Engineer: The target is a DUF4348 domain-containing protein from Aeromonas.

Target sequence: MKIPQLFKLVILLFMSSQCIAESCPADSFDDFSRIFINEIEVQTRYTAKPVDIVFYQDLDGDIKEVNESRFFKLSDFPVVSSKGADGDREIKIDKDNLEAVIKGRDSGYQVSLSFSKKDKCWYLVKITDHSM

Starting nanobody, numbered sequentially along the chain: QVQLVESGGGLVQAGGSLRLSCAASGFTFDGYRMAWFRRAPGKEREFVAAISRRGVQTFYTDSVKGRFTISRDHAKNTVSLQMNSLRPEDTAVYYCATPGIGLDRYYWGQGTRVTVSA

The predicted pose of the binder on its target:
């Protein structure tokens, strides 16, 4: 094999890898949400910028819903996992509301992930932290 | 900077009691859930107990229910773990922790060692 052809072959393979358009991680919401929860690289790519965060505060005895928009840094991921420091978690997918609910068994952990479809791919657009 | 400092660990005989304390600083203590975890020799860190922001709800792993009590003091910015009827299997380093809002991440203390002798 001559050096020029090996160099062309290596460049072509390398260029093919770089030029392959990245497809969406999954077409269906159910498959996407499960991949998203379990793969940090999918979370980093398919979390909206900004993502909406909803959580609750106790203000003078009243529970208040707080809404904010957040730009996650790479170091903030993973924002969710199927197994956390509190152990295994239950995952429920709600296709009708485009949500996934993740609950800790004994810990009081509970978050909802809300998704929306943009440019043919699913994106995480809101995290609701129900953990009281 | 979130800082959690545990104290109150030590050596105790089975059936005895210990009270752990965790001093919290560098964040608005009242706005955060607090938790205790433990790591037994040769094992992964495991959940022990958690307490809600207001202290109204408490959560316990099954092996400690009825023996351990988590509480918090908003005036002193402390969370405590009262451990009664201690067993040798409770031997572990105990960690105070608080979860980040909207993140799957805990901030950890350095831990306090509890040894329960037979």
């Amino acid at each position: 094999m001559k050096i020029p052809q090996l160099f062309k072959l290596v460049i072509l393979l390398f260029m093919s890898s770089q030029c392959i358009a990245e497809s969406c991680p999954a077409d269906s919401f159910d498959d996407f949400s499960r991949i998203f929860i379990n793969e940090i690289e999918v979370q980093t790519r398919y979390t909206a910028k900004p993502v909406d965060i909803v959580f609750y505060q106790d203000l003078d005895g009243d529970i208040k819903e707080v809404n904010e928009s957040r730009f996650f840094k790479l170091s903030d991921f993973p924002v969710v996992s199927s197994k956390g420091a509190d152990g295994d978690r239950e995952i429920k997918i709600d296709k009708d509301n485009l949500e996934a609910v993740i609950k800790g068994r004994d810990s009081g952990y509970q978050v909802s992930l809300s998704f929306s479809k943009k440019d043919k791919c699913w994106y995480l657009v809101k995290i609701t932290d129900h953990s009281m | 900077q979130v800082q959690l400092v545990e104290s109150g660990g030590g050596l105790v005989q089975a059936g005895g009691s210990l009270r752990l304390s965790c001093a919290a600083s560098g964040f608005t203590f009242d706005g955060y859930r607090m938790a205790w975890f433990r790591r037994a020799p040769g094992k992964e860190r495991e959940f022990v107990a958690a307490i809600s922001r207001r202290g109204v709800q408490t959560f316990y792993t099954d092996s400690v229910k009825g023996r351990f009590t988590i509480s918090r003091d908003h005036a002193k910015n402390t969370v405590s773990l009262q451990m009664n009827s201690l067993r040798p299997e409770d031997t572990a380093v105990y960690y105070c922790a608080t979860p980040g809002i909207g993140l799957d991440r805990y901030y950890w203390g350095q831990g306090t060692r509890v040894t329960v002798s037979a």

Analyst: Every structure and change in binding here is computed rather than measured.

Engineer: Does R33T, in the binder's CDR1, help or hurt?

Analyst: It hurts predicted binding badly. In the starting design, our parent, Arg33 rests against Ser131 and Met132 at the target's C-terminus. The mutant has no reliably modelled binding position. Threonine may be too short to reach those residues, and it also gives up the positive charge.

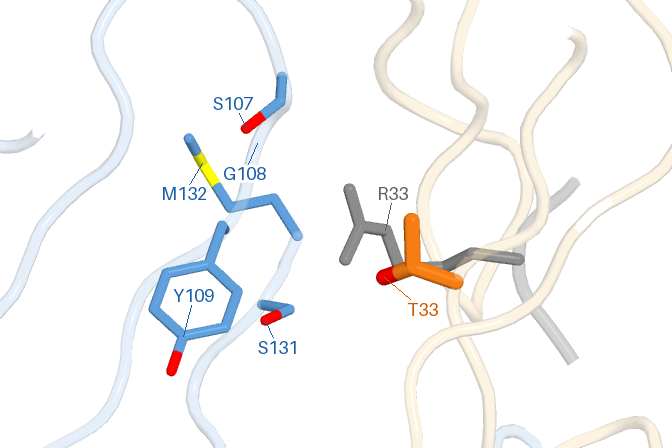
R33T, with the old side chain in gray, the new one in orange and target residues, including Ser107, Ser131 and Met132, in blue. Each close-up shows one of several predicted models, with close polar atoms joined by dashes; the text counts only contacts that most of the models share.

Engineer: Does binding survive R53N, in CDR2, intact?

Analyst: No, it is predicted to weaken sharply. The parent's Arg53 hydrogen-bonds to the backbone of target Ser131. Asparagine can form hydrogen bonds too, but may lack the reach. That is an inference, since the mutant complex is too uncertain to interpret.

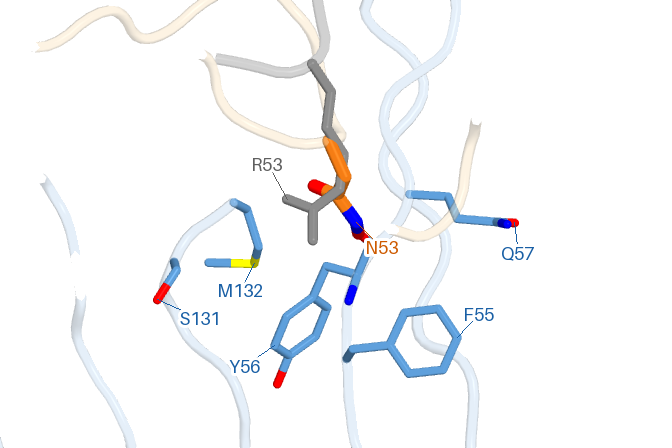
R53N beside target Tyr56, Gln57 and Ser131.

Engineer: I'm tempted to drop D104N, in CDR3, from the panel. Would that mean missing a better binder?

Analyst: No, drop it; predicted binding declines steeply. Binder Asp104 forms a salt bridge with target Arg89, hydrogen-bonds to Ser81, lies against Val79 and Val80, and pairs its backbone with that of Val79. The mutant cannot be placed with confidence. Asparagine is nearly the same shape but neutral, which suggests that the charge matters.

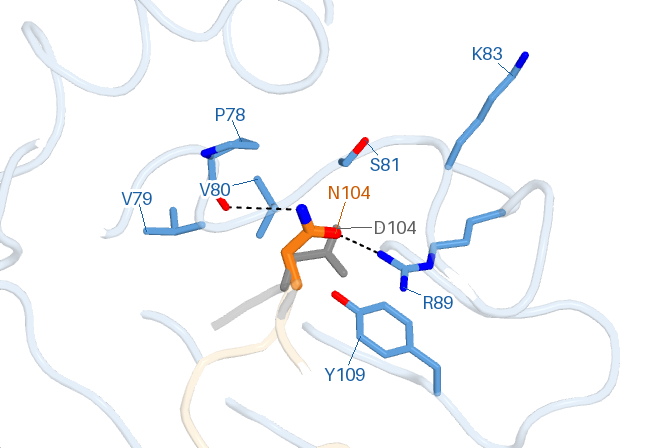
D104N with target Val79, Val80, Ser81 and Arg89.

Engineer: What's the effect of I101H, also in CDR3, on binding?

Analyst: Negative, as modelled. Binder Ile101 sits against target Phe55 and makes a backbone hydrogen bond to Arg70. No dependable arrangement emerges for histidine, but its polar ring is plausibly a poorer partner for phenylalanine than a branched hydrocarbon is.

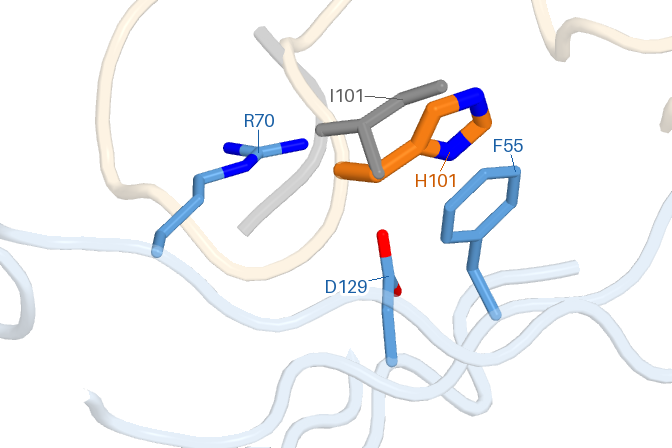
I101H near target Phe55, Arg70 and Asp129.

Engineer: Rate R33L as a modification to the binder.

Analyst: Very harmful to predicted binding. Leucine could in principle offer target Met132 a hydrophobic surface, yet the mutant yields no trustworthy complex. Hydrophobicity alone apparently cannot replace what arginine does beside Ser131 and Met132.

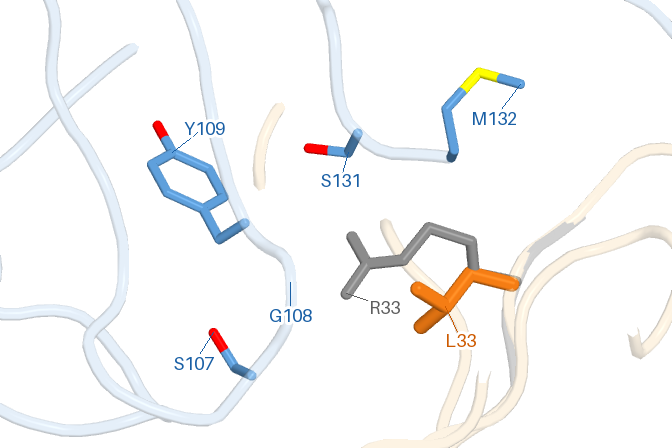
R33L laid onto the parent's pose, with target Ser107, Ser131 and Met132.

Engineer: Does R33G help or hurt?

Analyst: It hurts, with a large computed loss. Glycine removes the side chain that meets target Ser131 and Met132, and it may loosen CDR1 as well. The mutant's placement is too doubtful to separate these effects.

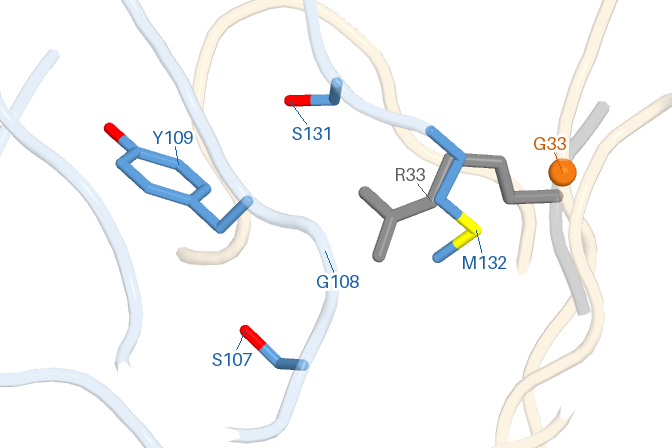
R33G near target Tyr109, Ser131 and Met132.

Engineer: Does binding survive D104Y intact?

Analyst: No, it is expected to weaken greatly, and no clear binding geometry emerges. Tyrosine cannot reproduce aspartate's salt bridge with target Arg89, and its ring probably fits poorly where a small side chain bonds to Ser81. As with asparagine, the negative charge is gone.

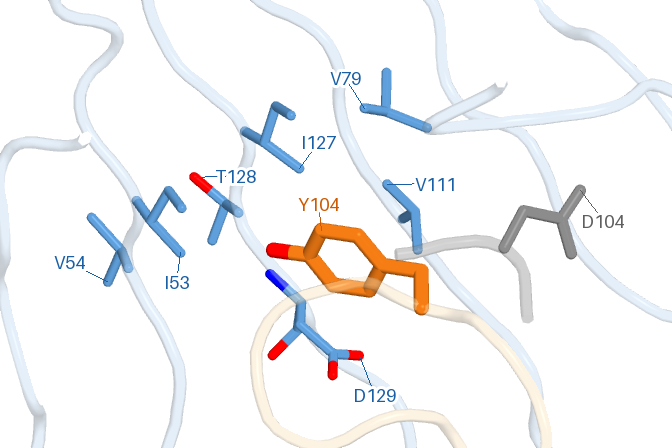
D104Y with target Ile53, Val79, Ile127 and Asp129.

Engineer: Would dropping I101W mean missing a better binder?

Analyst: No, drop it; modelled binding declines. Tryptophan is hydrophobic, but may be too bulky for the spot isoleucine occupies beside target Phe55. Its own contacts remain uncertain.

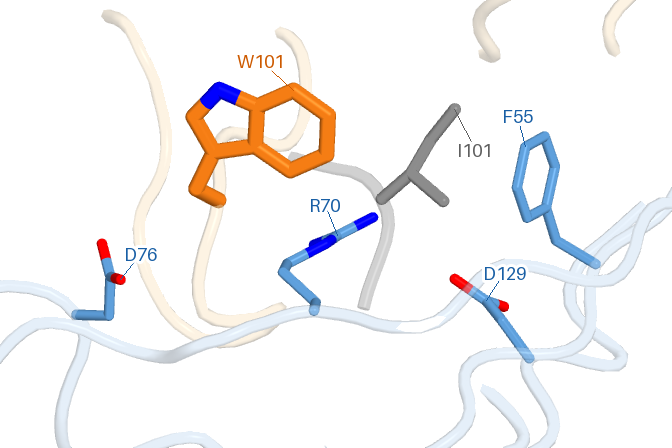
I101W laid onto the parent's pose, near target Phe55, Arg70 and Asp129.

Engineer: What's the effect of G100N, in CDR3?

Analyst: Positive: predicted binding improves, and this mutant becomes the parent. Gly100 only grazes target Asp129, and Asn100 has no lasting target contact. Elsewhere, binder Arg53 gains contact with target Asp58, and binder Arg105 settles against target Asp76 and bonds to its backbone, while binder Phe37 loses touch with target Asp86. Replacing a flexible glycine may steady CDR3, so the benefit looks indirect.

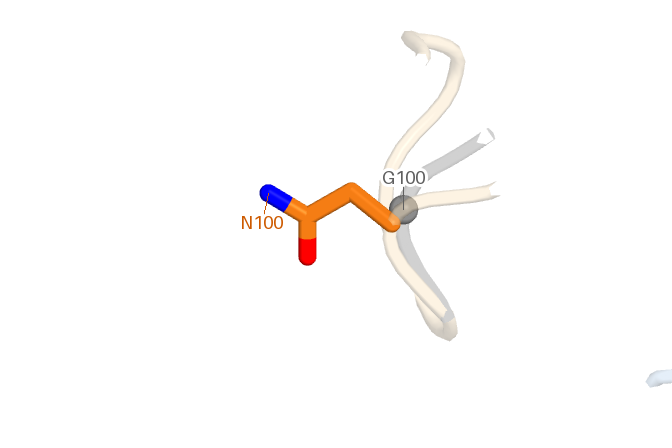
G100N, with no target residue close enough to be drawn.

Engineer: Rate R105F, in CDR3 of this new parent.

Analyst: Very harmful, according to the prediction. Arg105 lies against target Asp76 and hydrogen-bonds to the backbone of Ser75 and Asp76, both in a helix. Phenylalanine's side chain cannot donate such bonds and keeps no steady hold on the target. Binder Arg33 gains a hydrogen bond to target Ser131, evidently without making up the loss.

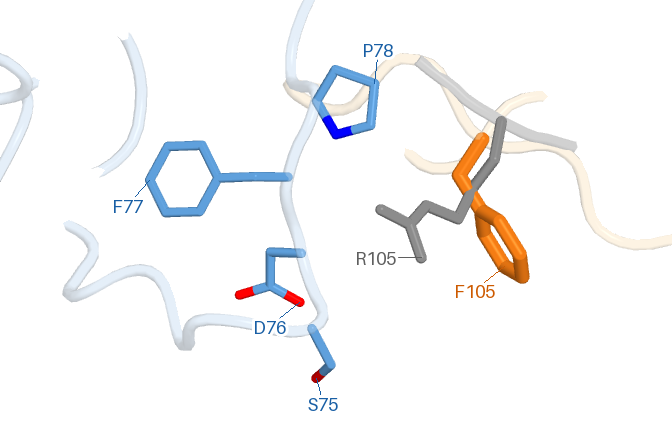
R105F beside target Ser75, Asp76, Phe77 and Pro78.

Engineer: Does T28I, in CDR1, help or hurt?

Analyst: Neither; predicted binding is about the same, so the parent keeps Thr28. Neither threonine nor isoleucine engages the target consistently, which probably explains why the change in polarity matters so little.

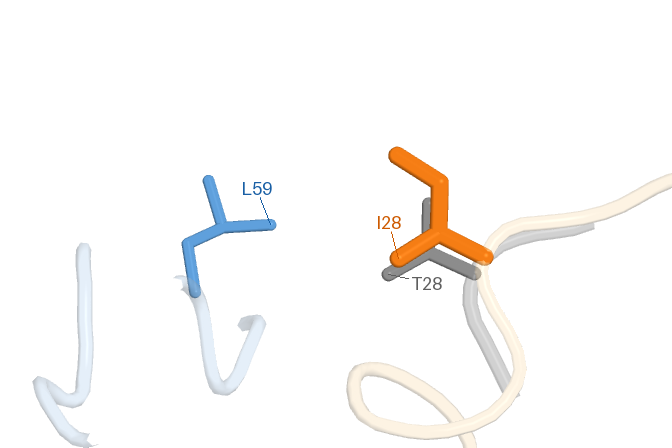
T28I with target Leu59.

Engineer: Does binding survive R105V intact?

Analyst: No, computed binding falls a long way, and the mutant has no convincing position on the target. Valine is short and nonpolar, so the likely cost is arginine's hydrogen bonding to the backbone of target Ser75 and Asp76.

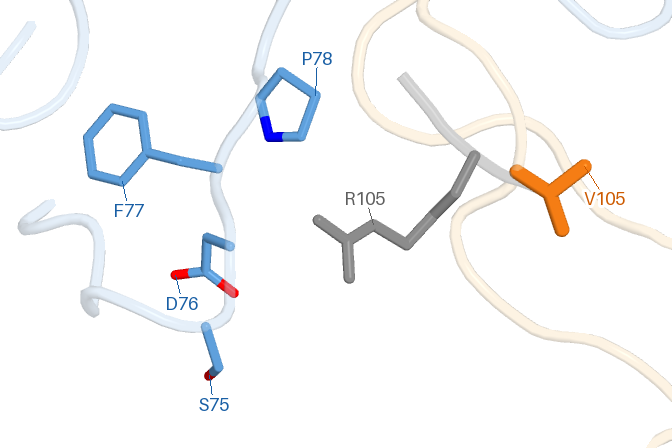
R105V near target Ser75, Asp76 and Pro78.

Engineer: I'm tempted to drop I101Y. Would I miss a better binder?

Analyst: No, drop it; binding is predicted to decline. Tyrosine retains the contact with target Phe55 and the backbone bond to Arg70, and also reaches Asp129. Binder Phe59 gains contact with target Met132 too. These contacts don't explain the loss, and they show that touching more of the target need not improve a design.

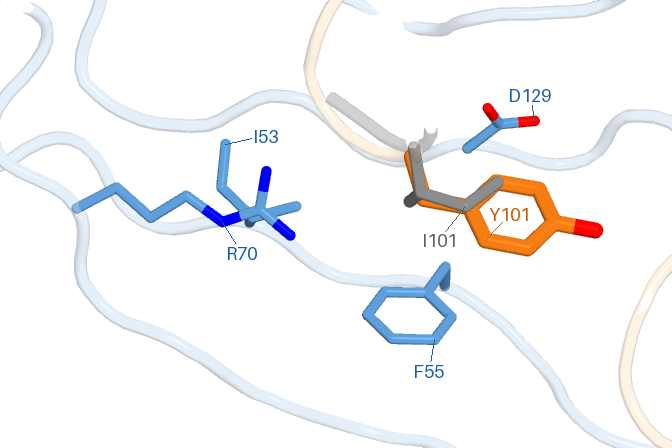
I101Y among target Ile53, Phe55, Arg70 and Asp129.

Engineer: What's the effect of R33K?

Analyst: Negative, in the prediction. In this parent, Arg33 hydrogen-bonds to the backbone of target Ser107 as well as lying against Ser131 and Met132. Lysine keeps the charge and the Ser107 bond but loses that packing. Arginine's broad, flat guanidinium group seems to supply a fit that charge alone does not.

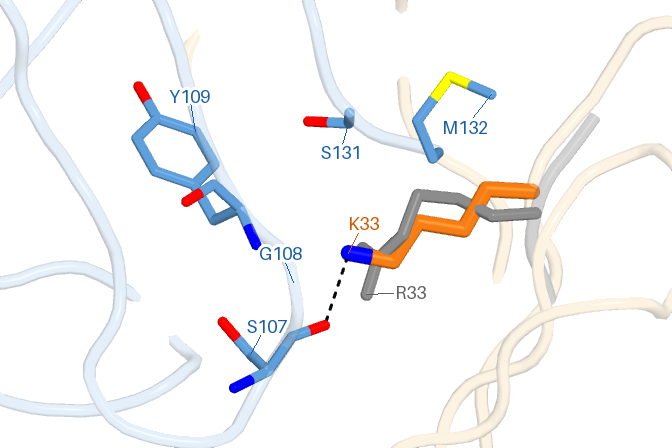
R33K with target Ser107, Ser131 and Met132.

Engineer: How do you rate R105L?

Analyst: Harmful, with a large expected loss. Leucine merely brushes target Asp76, and the bonds to the helix backbone disappear. Binder Phe59 and Leu103 pick up target Met132 and Val79 respectively, while binder Arg53 loses target Asp58. Together with phenylalanine and valine, this points to a need for a long hydrogen-bond donor, perhaps a positively charged one.

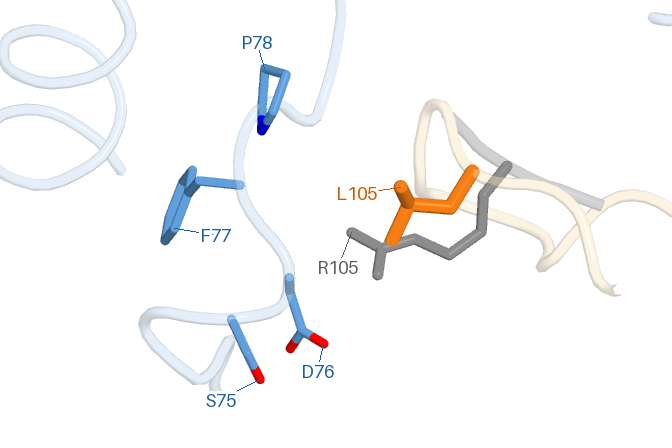
R105L beside target Ser75, Asp76 and Phe77.

Engineer: Does R53Q help or hurt?

Analyst: It helps predicted binding greatly, and joins G100N in the parent. Arg53 touches target Asp58 and bonds to the backbone of Ser131. Gln53 instead bonds to the backbone of Tyr56 and Asp58 in a target strand, and rests against Gln57 between them. Binder Arg33 also gains a hydrogen bond to target Ser131, and binder Phe59 meets target Met132.

An amide can both donate and accept hydrogen bonds, which suits exposed backbone. Asparagine has the same group yet fares badly, so glutamine's extra length may be decisive, although the two replacements are made in different parents.

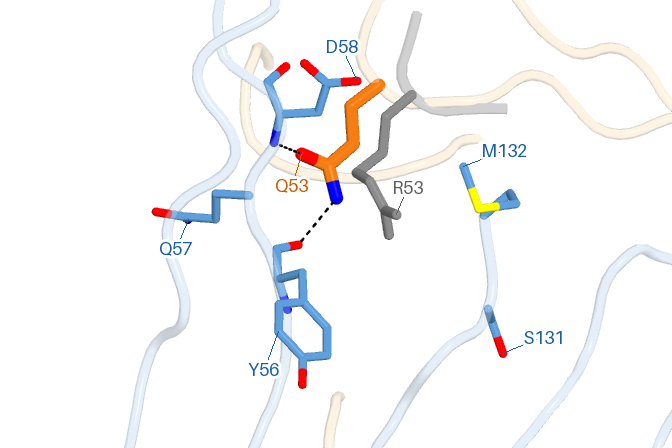
R53Q with target Tyr56, Gln57, Asp58 and Ser131.

Engineer: Does binding survive G31L, in CDR1, intact?

Analyst: Yes, and it is predicted to improve, so the parent takes on this replacement too. Gly31 hardly reaches target Gln57 and Leu59, whereas leucine lies against Gln57. Binder Gln53 shifts its packing from target Gln57 to Asp58. Leucine probably fills space that glycine leaves empty, letting the two binder residues cover neighbouring parts of the strand.

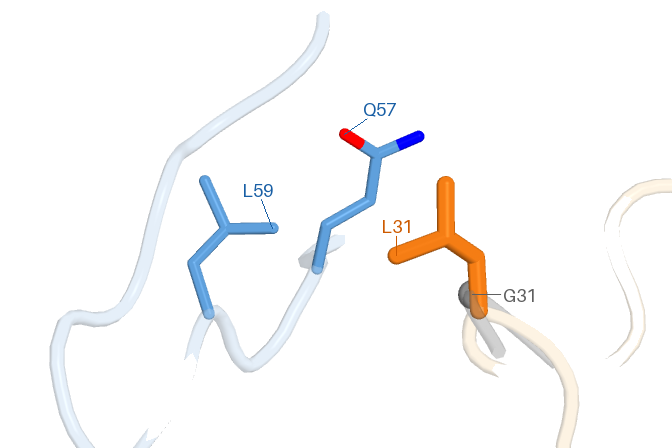
G31L beside target Gln57 and Leu59.

Engineer: Would leaving I101Q off the panel mean missing a better binder?

Analyst: No, leave it off; computed binding declines. Glutamine preserves the contact with target Phe55 and the backbone bond to Arg70, though binder Gln53 no longer presses against target Asp58. A polar amide probably suits Phe55 less well. Since histidine, tryptophan and tyrosine also fall short, both shape and hydrophobicity seem to count here.

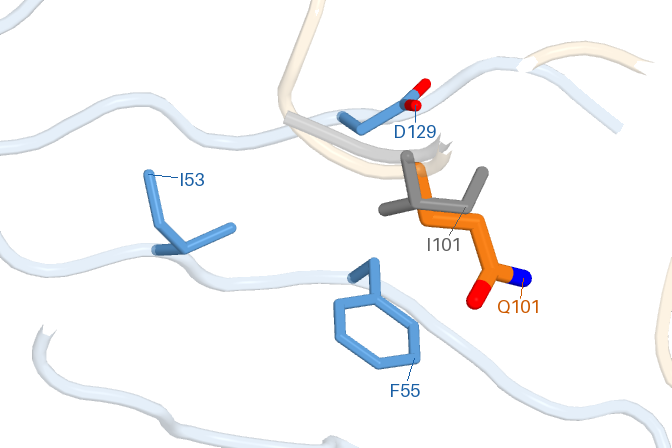
I101Q near target Ile53, Phe55 and Asp129.

Engineer: Which design ranks highest overall?

Analyst: The one carrying G31L, R53Q and G100N. It is predicted to bind far better than the start, and its interface is modelled with confidence.

Its sequence is: QVQLVESGGGLVQAGGSLRLSCAASGFTFDLYRMAWFRRAPGKEREFVAAISQRGVQTFYTDSVKGRFTISRDHAKNTVSLQMNSLRPEDTAVYYCATPNIGLDRYYWGQGTRVTVSA

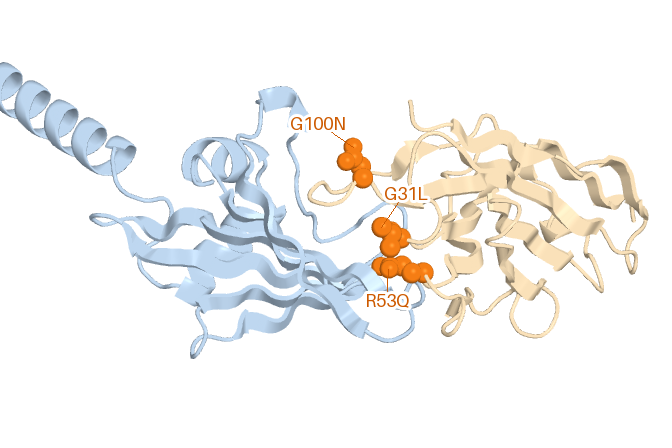
The whole final complex, with the target in pale blue, the binder in pale orange and the side chains changed by G31L, R53Q and G100N as orange spheres.

Engineer: So what does this target want from a binder?

Analyst: The predictions favor polar side chains with particular reach and charge. In CDR3, Asp104 pairs with target Arg89 and bonds to Ser81, while the binder's Arg105 holds the target's helix backbone at Ser75 and Asp76. In CDR1, Arg33 fits against target Ser131 and Met132, and in the final model forms a salt bridge with Asp129. In CDR2, Gln53 bonds to the target's strand backbone at Tyr56 and Asp58.

Around these, they favor aliphatic side chains of moderate size, with Ile101 against target Phe55 and Leu31 against target Gln57. Asparagine is preferred to glycine at binder position 100, possibly for loop shape, while position 28 accepts threonine or isoleucine. The binder's Phe37, Tyr106 and Trp108 also gather around target Ala85, and its Phe47 and Phe59 cover the target loop around Ser107, though no mutant tests their importance.

The predictions argue against neutral residues at binder position 104, nonpolar ones at 105, rings or a polar amide at 101, and asparagine at 53. At 33, every replacement tried weakens predicted binding, even lysine.